# Reading an Antibody Interface on a DUF3024 Protein, Mutation by Mutation

Let's begin with the surface the antibody covered: a face of neighboring strands and loops, where arginines stood beside greasy and aromatic side chains. It belonged to a DUF3024 domain-containing protein from Saccharospirillum, and the sequence below may be one domain of it. Structures and outcomes alike were computed: models generated the interfaces and a scoring step predicted the binding effects, with nothing measured.

Target sequence: MSASVENPVTLPEFVRRQAEHSLARFLEHRRRGIELTGQLYKTALVIQQTTPHPLTRETVTLPIALLNWHEDRWRLYFRGTRGRWLRVPDSPELSRPEPLLDAVYDDQLGIFWRQ

Starting antibody, heavy and light variable domains: VH: QVQLPESGPRLVKPSETLSLTCSVSGESIISYRNQWTWIRQHPGKGLEWIGNINATGSTNYSPSLKTRLTISIDTSKNQFYLRLNSATAADTAVYYCAREREIEENDITLGYVMDVWGQGTTVTVSS VL: DIVMTQSPLSLPVTPGEPASISCRSSQSLPESPFGNYVDWYLQKPGQSPQLLIYLASNRASGVPDRFSGSGSGTYFTLKISRVEAEDVGVYYCMQSLQEPLTFGQGTKVEIK

The predicted pose of the binder on its target:
């Protein structure tokens, strides 16, 4: 029995640098990008939103979207009820993260942005 | 350390309302990372999720109990409550409250777990 | 509702031997990048349930490394590499993907 070489524990170096570059450009070129941050964790690019908490009014940073690298493709997840990560329905698996980042920003289904 | 003692009447007559209190100690019930949950265990059987409530009062109920069920919260008393109307013998069980807590790393939610449970209280529905 | 079905329902063991409990879901459980939404609980005699494994394969704090979980899709497994006497009790799997949260029937582990 052999392990799959296509499923790394962390992002391959080239993919990591590509994701960092794409994230930086995405955040810099969007009006509401100042509300967003991103970080890499294992094989994922996690998009977070900073917003006042509705009860306490303290500023909190909450994850709103996740792009996961799997089998040489990025897959887009949203944060469902109870904070579960669920695949976005009918979302494509893509070799580049930029169209998925655009989908998060545009939020056509109203499932990413909080408030 | 967080503790979740359950309390309420141990004997309920059929058609009456089953009412239980979960008193939360060691943590504020208004923590936004938690949900507060009721679970029950029928005699000689497994566990059944009843429902939950968060600090803002938003609830989720098991569909099988929803028409009879009310879960509520009192943040000033650090307590949450279970009311189950029109009790029948099928409601005889050990009732647990539990904390459903966010598991996270680097501000990234990994999931939610029921990591603290009360000791359980037995409620019998009988004439 | 997602039905979780455990096997076996009764598991007599000898201390020092391995043990394995399976759990099948009535529908495929989509995985997240952090694992599958199946948790495992142990209810020791006279006690409340306690979390053992979350997201299919992660040990909760304080759980010995002889416990491990795995699985995806519809099939999930809890393994104990070397059973100890304090491991007796009823083991439950639970899906945490969607409400209502649903438990397996339980597997009673006892010393034979």
């Amino acid at each position: 029995m052999s392990a799959s070489v296509e499923n790394p524990v962390t992002l391959p170096e080239f993919v990591r640098r590509q994701a960092e570059h794409s994230l930086a450009r995405f955040l810099e070129h969007r009006r509401r990008g100042i509300e967003l941050t991103g970080q890499l964790y294992k094989t994922a690019l996690v998009i977070q939103q900073t917003t006042p908490h509705p009860l306490t009014r303290e500023t909190v940073t909450l994850p709103i979207a996740l792009l996961n690298w799997h089998e040489d493709r990025w897959r887009l997840y949203f944060r469902g009820t109870r904070g579960r990560w669920l695949r976005v329905p009918d979302s494509p698996e893509l070799s580049r993260p930029e169209p998925l980042l655009d989908a998060v920003y545009d939020d056509q289904l109203g499932i990413f942005w909080r408030q | 350390q967080v503790q979740l003692p359950e309390s309420g009447p141990r004997l309920v007559k059929p058609s009456e309302t089953l009412s239980l209190t979960c008193s939360v100690s060691g943590e504020s019930i208004i923590s936004y990372r938690n949900q507060w949950t009721w679970i029950r265990q029928h005699p000689g059987k497994g566990l059944e999720w009843i429902g939950n409530i968060n600090a803002t009062g938003s609830t989720n109920y098991s569909p099988s109990l929803k028409t009879r069920l009310t879960i509520s919260i009192d943040t000033s008393k650090n307590q949450f409550y279970l009311r189950l109307n029109s009790a029948t013998a099928a409601d005889t069980a050990v009732y647990y409250c539990a904390r459903e807590r966010e598991i996270e790393e680097n501000d990234i939610t990994l999931g939610y777990v029921m990591d603290v449970w009360g000791q359980g209280t037995t409620v019998t529905v009988s004439s | 509702d997602i039905v979780m079905t455990q096997s076996p329902l009764s598991l007599p063991v000898t201390p020092g031997e391995p043990a394995s409990i399976s759990c099948r879901s009535s529908q495929s459980l989509p995985e997240s990048p952090f694992g599958n939404y199946v948790d495992w609980y142990l209810q020791k005699p006279g006690q409340s349930p306690q979390l053992l494994i979350y997201l299919a394969s992660n040990r909760a704090s304080g759980v010995p490394d002889r416990f491990s979980g795995s699985g995806s899709g519809t099939y999930f497994t809890l393994k104990i590499s070397r059973v100890e006497a304090e491991d007796v009790g009823v083991y439950y799997c639970m899906q945490s993907l969607q409400e209502p949260l649903t438990f397996g029937q339980g597997t009673k582990v006892e010393i034979k």

Numbering ran sequentially along each chain. The target's Arg79, Arg82 and Arg84 gave the face its positive charge, while its Tyr41, Val46, Leu62, Leu66 and Trp85 offered hydrophobic surface. In the starting model, heavy-chain Glu100 and Glu102 formed salt bridges with the target's Arg82 and Arg79. Heavy-chain Ile108 lay against Gln39, Tyr41 and Val46 of the target, and light-chain Pro33 and Phe34 covered its hydrophobic patch around Leu66.

## Round 1

The first mutations were heavy-chain E105L in CDR-H3 plus light-chain P33V + Y37W in CDR-L1. The trio was predicted to impair binding, so the starting design stayed in place.

Heavy-chain Glu105 had hydrogen-bonded to the target's Tyr41 and packed against it; Leu105 kept only the packing. Light-chain Trp37 still covered the target's Arg84 but lost Tyr37's hydrogen bond to the backbone of Trp85. Val33 kept all of Pro33's contacts, and light-chain Leu97 gained packing on Arg84. Leucine's nonpolar side chain cannot replace glutamate's hydrogen bond, which may be part of the cost.

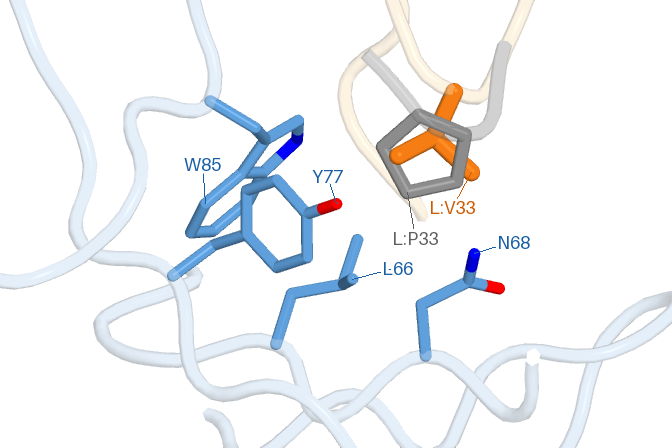
Light-chain P33V near the target's Leu66, Asn68, Tyr77 and Trp85, with the old side chain in gray, the new one in orange and target residues in blue. Each close-up shows one of several predicted models, with close polar atoms joined by dashes; the text follows the consensus of the predictions, so the two can differ.

## Round 2

Next came heavy-chain Y112W in CDR-H3 with light-chain P33V + F34Y in CDR-L1. This combination was computed to be strongly unfavorable, and the best design so far did not change.

Before the change, heavy-chain Tyr112 hydrogen-bonded to the target's Arg79 and packed on Arg82 and Gly83. Light-chain Phe34 sat among Tyr41, Leu66 and Trp85 of the target, with Pro33 alongside on Leu66, Asn68 and Tyr77. The model could not place the mutated antibody reliably, so there were no new contacts to interpret, and no way to say which mutation mattered most.

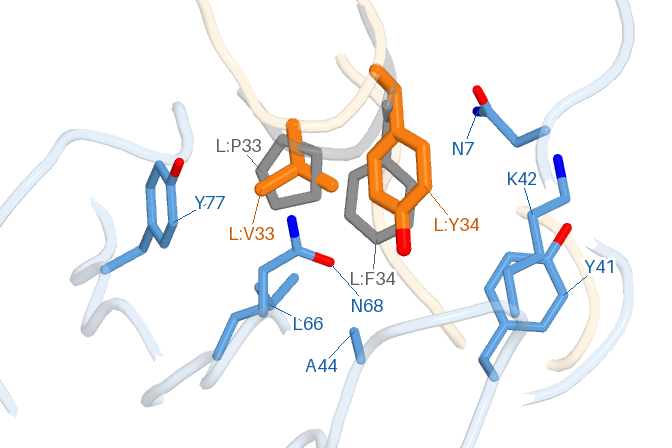
Light-chain F34Y and P33V near the target's Asn7, Tyr41, Lys42, Ala44, Leu66, Asn68 and Tyr77.

## Round 3

This round stayed on the heavy chain: Q35Y in CDR-H1 and T109S + Y112L in CDR-H3. Together they were predicted to stabilize the complex, and all three were carried forward.

Gln35 had only grazed the target's Arg82, and Tyr35 made no lasting contact. Ser109 preserved Thr109's hydrogen bonds to Arg79 and Trp85. Leu112 gave up the hydrogen bond to Arg79 and the packing on Gly83, but still covered Arg82. Elsewhere, light-chain Glu99 added a salt bridge with Arg84 to the one it had with Arg82. That extra pairing of opposite charges may have helped, though no single mutation can claim the gain.

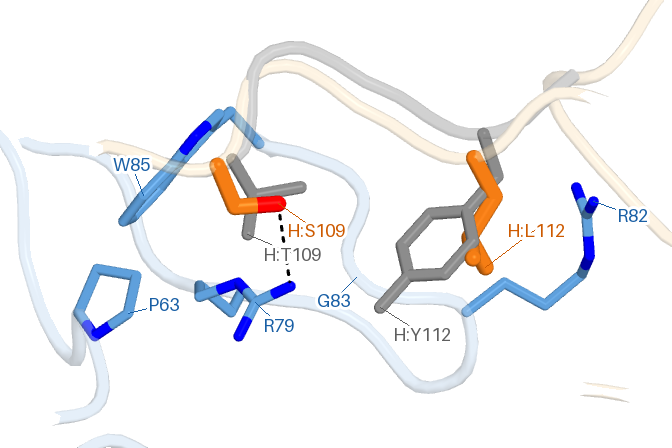
Heavy-chain T109S and Y112L near the target's Pro63, Arg79, Arg82, Gly83 and Trp85.

## Round 4

Three more heavy-chain mutations followed: Y32F + R33H in CDR-H1 and D107E in CDR-H3. The set was predicted to be neutral, and the best design so far was kept.

Phe32 held Tyr32's packing on the target's His53 and Leu62 and added Pro54. His33 packed on Leu62, but lost Arg33's hydrogen bond to the backbone of Thr61. At 107, the backbone hydrogen bond to Gln48 disappeared, and light-chain Glu99 lost its bridge to Arg84. An aromatic ring without the hydroxyl apparently still suited position 32. The contacts do not explain why the other losses cost so little.

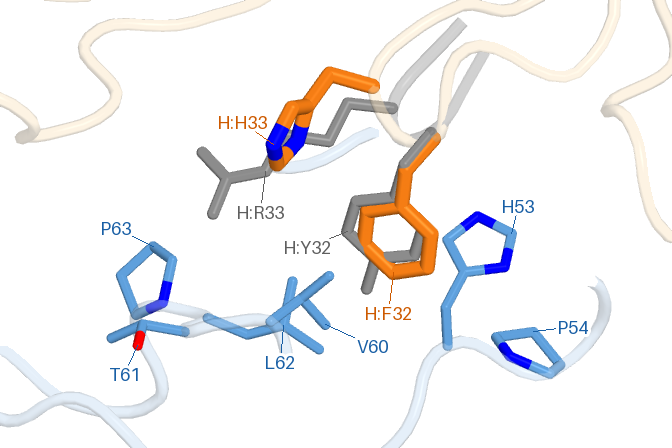
Heavy-chain Y32F and R33H near the target's His53, Pro54, Val60, Thr61, Leu62 and Pro63.

## Round 5

Here heavy-chain A55V + T56S in CDR-H2 joined light-chain F34Y in CDR-L1. The result was expected to be a weaker binder, so none of the three was kept.

Heavy-chain Val55 packed on the target's Leu55, which Ala55 had scarcely reached. Ser56, however, lost Thr56's contact with Pro54, and light-chain Tyr34 no longer packed on Tyr41, though it stayed on Leu66 and Trp85. Heavy-chain Glu105 even gained a salt bridge with Lys42. One plausible cost was the polar hydroxyl that tyrosine brought into a mostly hydrophobic pocket.

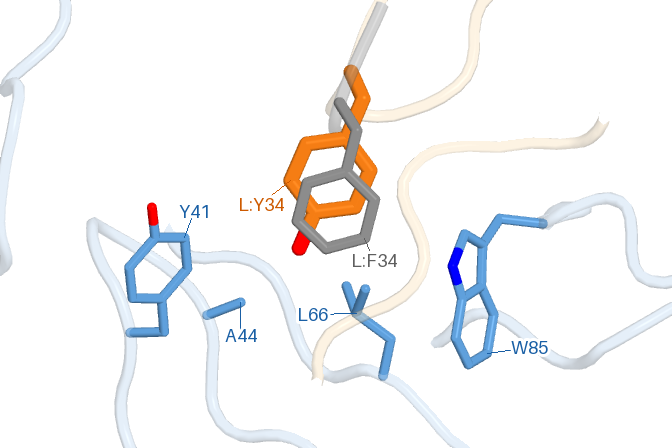
Light-chain F34Y near the target's Tyr41, Ala44, Leu66 and Trp85.

## Round 6

Two light-chain mutations came next, P33I in CDR-L1 and E99P in CDR-L3. The pair was predicted to destabilize the complex by a wide margin, and the best design so far stood.

Ile33 kept Pro33's packing on the target's Leu66 and Asn68 but lost Tyr77. The greater change was at 99: glutamate had bridged both Arg82 and Arg84, whereas proline made no lasting contact. Proline has no charge to offer two arginines, a likely contributor, although the two mutations were never separated.

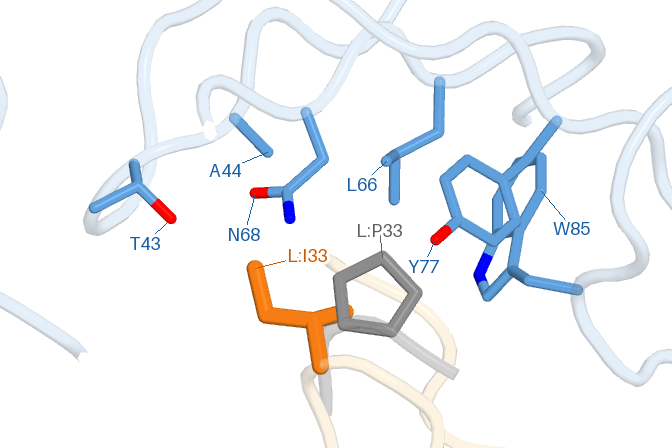
Light-chain P33I near the target's Thr43, Ala44, Leu66, Asn68, Tyr77 and Trp85.

## Round 7

Heavy-chain N60E in CDR-H2 was paired with heavy-chain E100D in CDR-H3. The pair was predicted to improve binding, and both mutations entered the best design so far.

Position 60 went from no steady contact to a slight touch on the target's Thr81. Asp100 kept the salt bridge with Arg82 and also packed on it, while Leu112 gained a backbone hydrogen bond to the same arginine. Light-chain Glu99 let go of Arg82 but held Arg84. The shorter acid kept its negative charge and perhaps fitted better beside Arg82, but the separate contributions remain unknown.

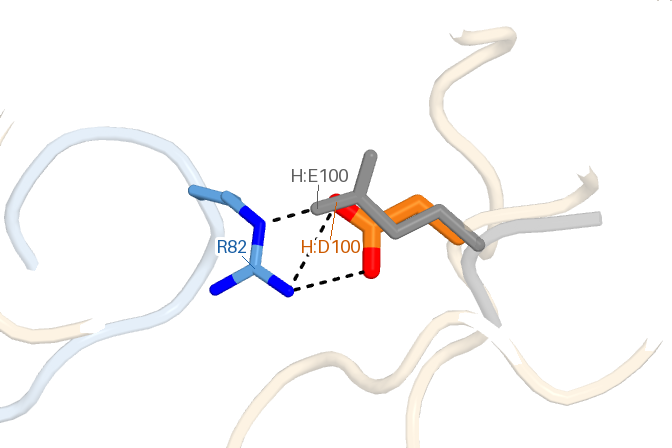
Heavy-chain E100D near the target's Arg82.

## Round 8

Now basic residues were introduced: heavy-chain I30K + Y32R in CDR-H1 and light-chain S32R in CDR-L1. The trio was computed to be unfavorable, and the best design so far remained unchanged.

Heavy-chain Ile30 had packed on the target's Leu55 and Thr56, and Tyr32 on His53 and Leu62; both replacements lost steady contact. Light-chain Arg32 did gain packing on Tyr77 and a hydrogen bond to the backbone of Trp85. Heavy-chain Glu60 also gained a hydrogen bond to Thr81. These gains did not offset the predicted cost, perhaps because charged side chains were poor substitutes for hydrophobic ones near Leu55 and Leu62.

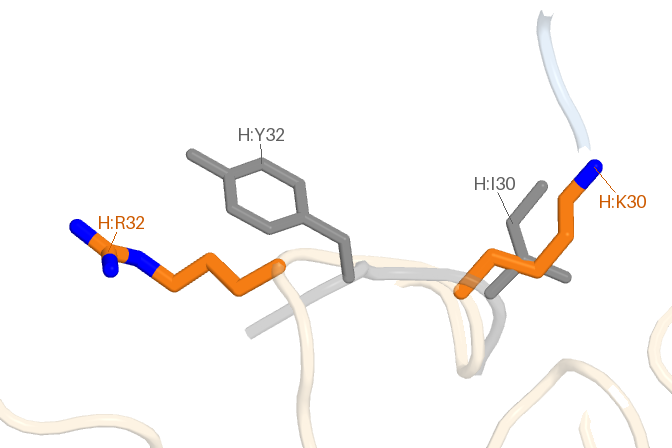
Heavy-chain Y32R and I30K, with the old binder laid onto the new pose and no target residue close enough to be drawn.

## Round 9

This round combined heavy-chain A55G in CDR-H2 with light-chain P33E in CDR-L1 and L97Q in CDR-L3. It was expected to be a much weaker binder, so the mutations were dropped.

Heavy-chain Gly55 grazed the target's Leu55 much as alanine had, and light-chain Gln97 kept its backbone hydrogen bond to Arg84. Glu33 was different: it hydrogen-bonded to Asn68 but lost Pro33's packing on Leu66 and Tyr77. A charged side chain probably suited that hydrophobic surface poorly, though the other two mutations may also have contributed.

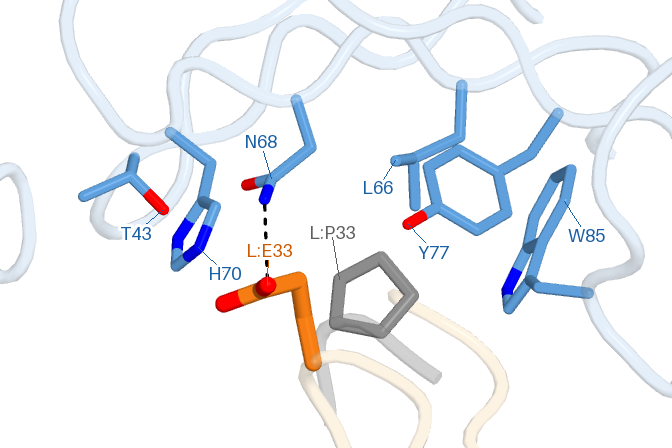
Light-chain P33E near the target's Thr43, Leu66, Asn68, His70, Tyr77 and Trp85.

## Round 10

Two larger heavy-chain residues were tried, A55L in CDR-H2 and D100W in CDR-H3. The prediction showed essentially no change, and the best design so far was retained.

Heavy-chain Leu55 packed on the target's His53 and Leu55. Trp100 still packed on Arg82 but lost aspartate's salt bridge, and Leu112 lost its backbone hydrogen bond there. New hydrophobic contact may have balanced the missing charge pair, but the round could not separate the two effects.

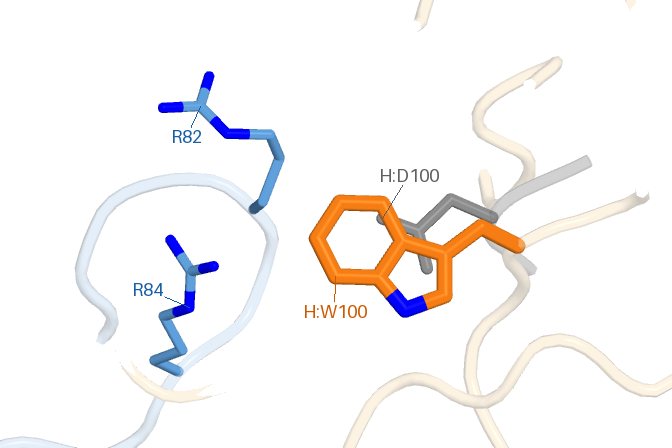
Heavy-chain D100W near the target's Arg82 and Arg84.

## Round 11

Heavy-chain E105W + I108V in CDR-H3 were joined by light-chain L97W in CDR-L3. The combination was predicted to impair binding severely, so it was not adopted.

Heavy-chain Glu105 had hydrogen-bonded to the target's Tyr41 and bridged Lys42; Trp105 only packed on Tyr41. Val108 retained every contact of Ile108. Light-chain Trp97 gained packing on Arg84 and Leu86, while neighboring Ser96 lost its backbone hydrogen bond to Arg84. Tryptophan has no negative charge to pair with lysine, which may explain part of the drop.

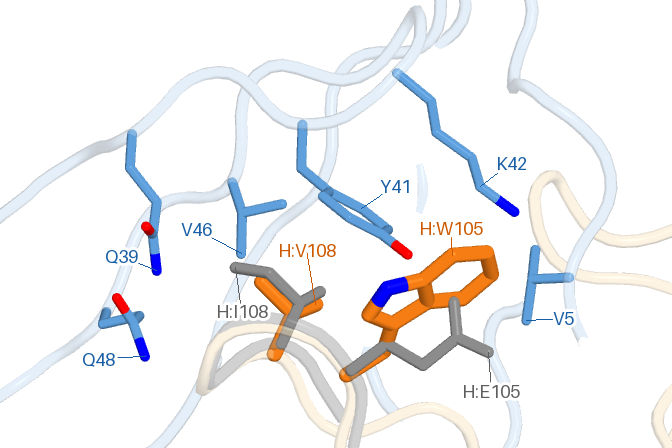
Heavy-chain I108V and E105W near the target's Val5, Gln39, Tyr41, Lys42, Val46 and Gln48.

## Round 12

Heavy-chain Y32F in CDR-H1 and L112A in CDR-H3 were tested with light-chain S32H in CDR-L1. The set was computed to be neither favorable nor unfavorable, and the best design so far held.

Phe32 kept the target's His53 but lost Leu62. Ala112 still packed on Arg82 and hydrogen-bonded to it through its backbone, and light-chain His32 gained Tyr77. Heavy-chain Glu102 picked up contacts with Arg82 and Gly83, while Ser109 lost its hydrogen bond to Arg79. Gains and losses may simply have offset one another.

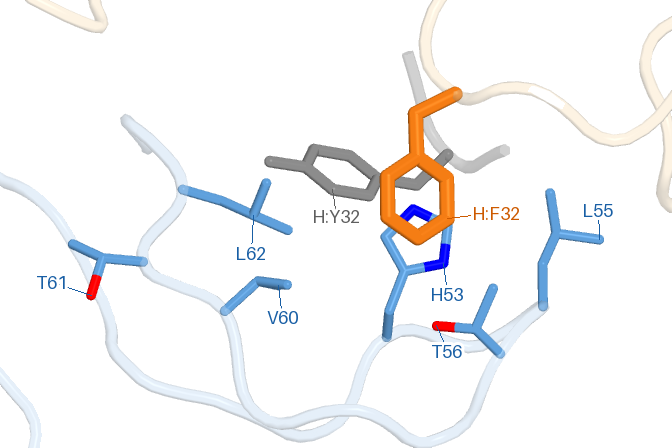
Heavy-chain Y32F near the target's His53, Leu55, Thr56, Val60, Thr61 and Leu62.

## Round 13

The next trio was heavy-chain D100E + S109W in CDR-H3 and light-chain P33V in CDR-L1. It was predicted to destabilize the complex, leaving the best design so far as it was.

Heavy-chain Glu100 lost steady contact with the target's Arg82, although light-chain Glu99 regained a bridge there. Trp109 packed on Leu62, Pro63 and Arg79 and kept its backbone hydrogen bond to Trp85. Light-chain Val33 again matched proline's contacts. Tryptophan's bulk may have disturbed the surrounding loop, but the contacts alone do not settle it.

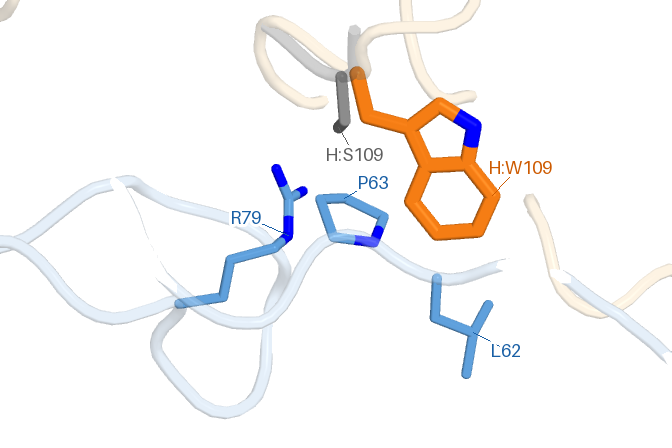
Heavy-chain S109W near the target's Leu62, Pro63 and Arg79.

## Round 14

All three mutations were on the heavy chain: E60Q in CDR-H2 and E105W + I108A in CDR-H3. They were expected to give a weaker binder, and the best design so far was left alone.

Gln60 gained a hydrogen bond to the target's Thr81. Trp105 again lost the polar contacts to Tyr41 and Lys42, and Ala108 reached only Val46, giving up Gln39 and Tyr41. Alanine's smaller side chain probably left hydrophobic surface uncovered, adding to whatever the change at 105 cost.

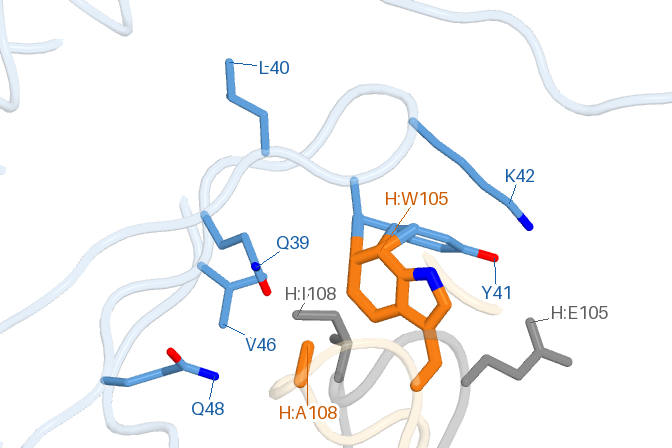
Heavy-chain I108A and E105W near the target's Gln39, Leu40, Tyr41, Lys42, Val46 and Gln48.

## Round 15

Heavy-chain E102D + I108V in CDR-H3 were combined with light-chain S96D in CDR-L3. This trio was predicted to improve binding, and all three mutations were carried forward.

Heavy-chain Asp102 kept the salt bridge with the target's Arg79, and Val108 kept the packing on Gln39, Tyr41 and Val46. Light-chain Asp96 preserved serine's backbone hydrogen bond to Arg84 and added salt bridges with Arg82 and Arg84. The new negative charge facing two arginines is a plausible source of the gain, though it was not tested alone.

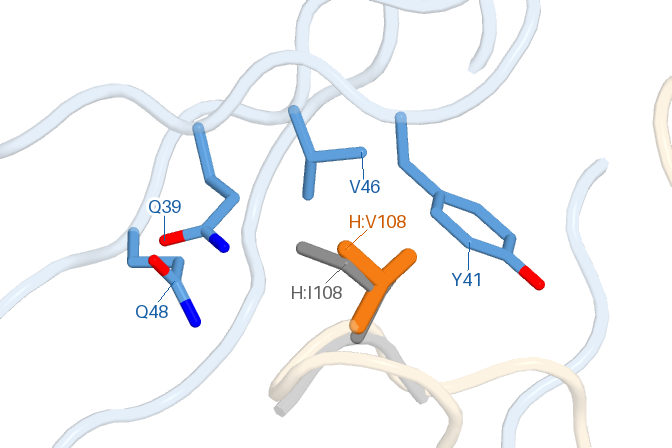
Heavy-chain I108V near the target's Gln39, Tyr41, Val46 and Gln48.

## The overall best

The design from Round 15 finished as the overall best, predicted to be a far stronger binder than the start. It carried heavy-chain Q35Y + N60E + E100D + E102D + I108V + T109S + Y112L and light-chain S96D.

Final antibody, heavy and light variable domains: VH: QVQLPESGPRLVKPSETLSLTCSVSGESIISYRNYWTWIRQHPGKGLEWIGNINATGSTEYSPSLKTRLTISIDTSKNQFYLRLNSATAADTAVYYCARDRDIEENDVSLGLVMDVWGQGTTVTVSS VL: DIVMTQSPLSLPVTPGEPASISCRSSQSLPESPFGNYVDWYLQKPGQSPQLLIYLASNRASGVPDRFSGSGSGTYFTLKISRVEAEDVGVYYCMQDLQEPLTFGQGTKVEIK

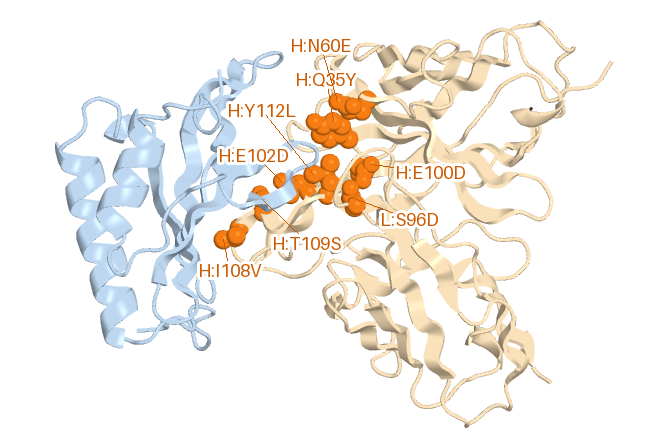
The whole final complex, with the target in pale blue, the binder in pale orange and the side chains that differ from the start as orange spheres.

## What this target wants from a binder

The predictions favored acids facing the target's arginines. In the final model, heavy-chain Asp100 paired with Arg82, heavy-chain Asp102 with Arg79, light-chain Asp96 with Arg82 and Arg84, and light-chain Glu99 with Arg84. Not every acid was indispensable: tryptophan at heavy-chain 100 came out neutral alongside A55L. Replacing Glu99 with proline looked risky, though it was tested only with P33I.

They also favored hydrophobic cover. Heavy-chain 108 suited valine or isoleucine, with alanine reaching less of the target. Heavy-chain 32 suited tyrosine or phenylalanine, while arginine lost contact. At heavy-chain 112, leucine appeared in an improved design and alanine in a neutral one, so a large aromatic was not required.

On the light chain, the safest choices were Pro33 and Phe34. Every set that altered either one was predicted to do worse, even where valine at 33 kept the same contacts, so contacts alone do not explain that preference. Heavy-chain Glu105 was likewise best kept, since both leucine and tryptophan lost its polar contacts and appeared only in weaker predicted designs.

The predictions therefore advised against basic residues near the target's Leu55 and Leu62, a charge at light-chain 33, and tryptophan at heavy-chain 105. Because these mutations were tested in groups, each is a lead to test singly, not a settled rule.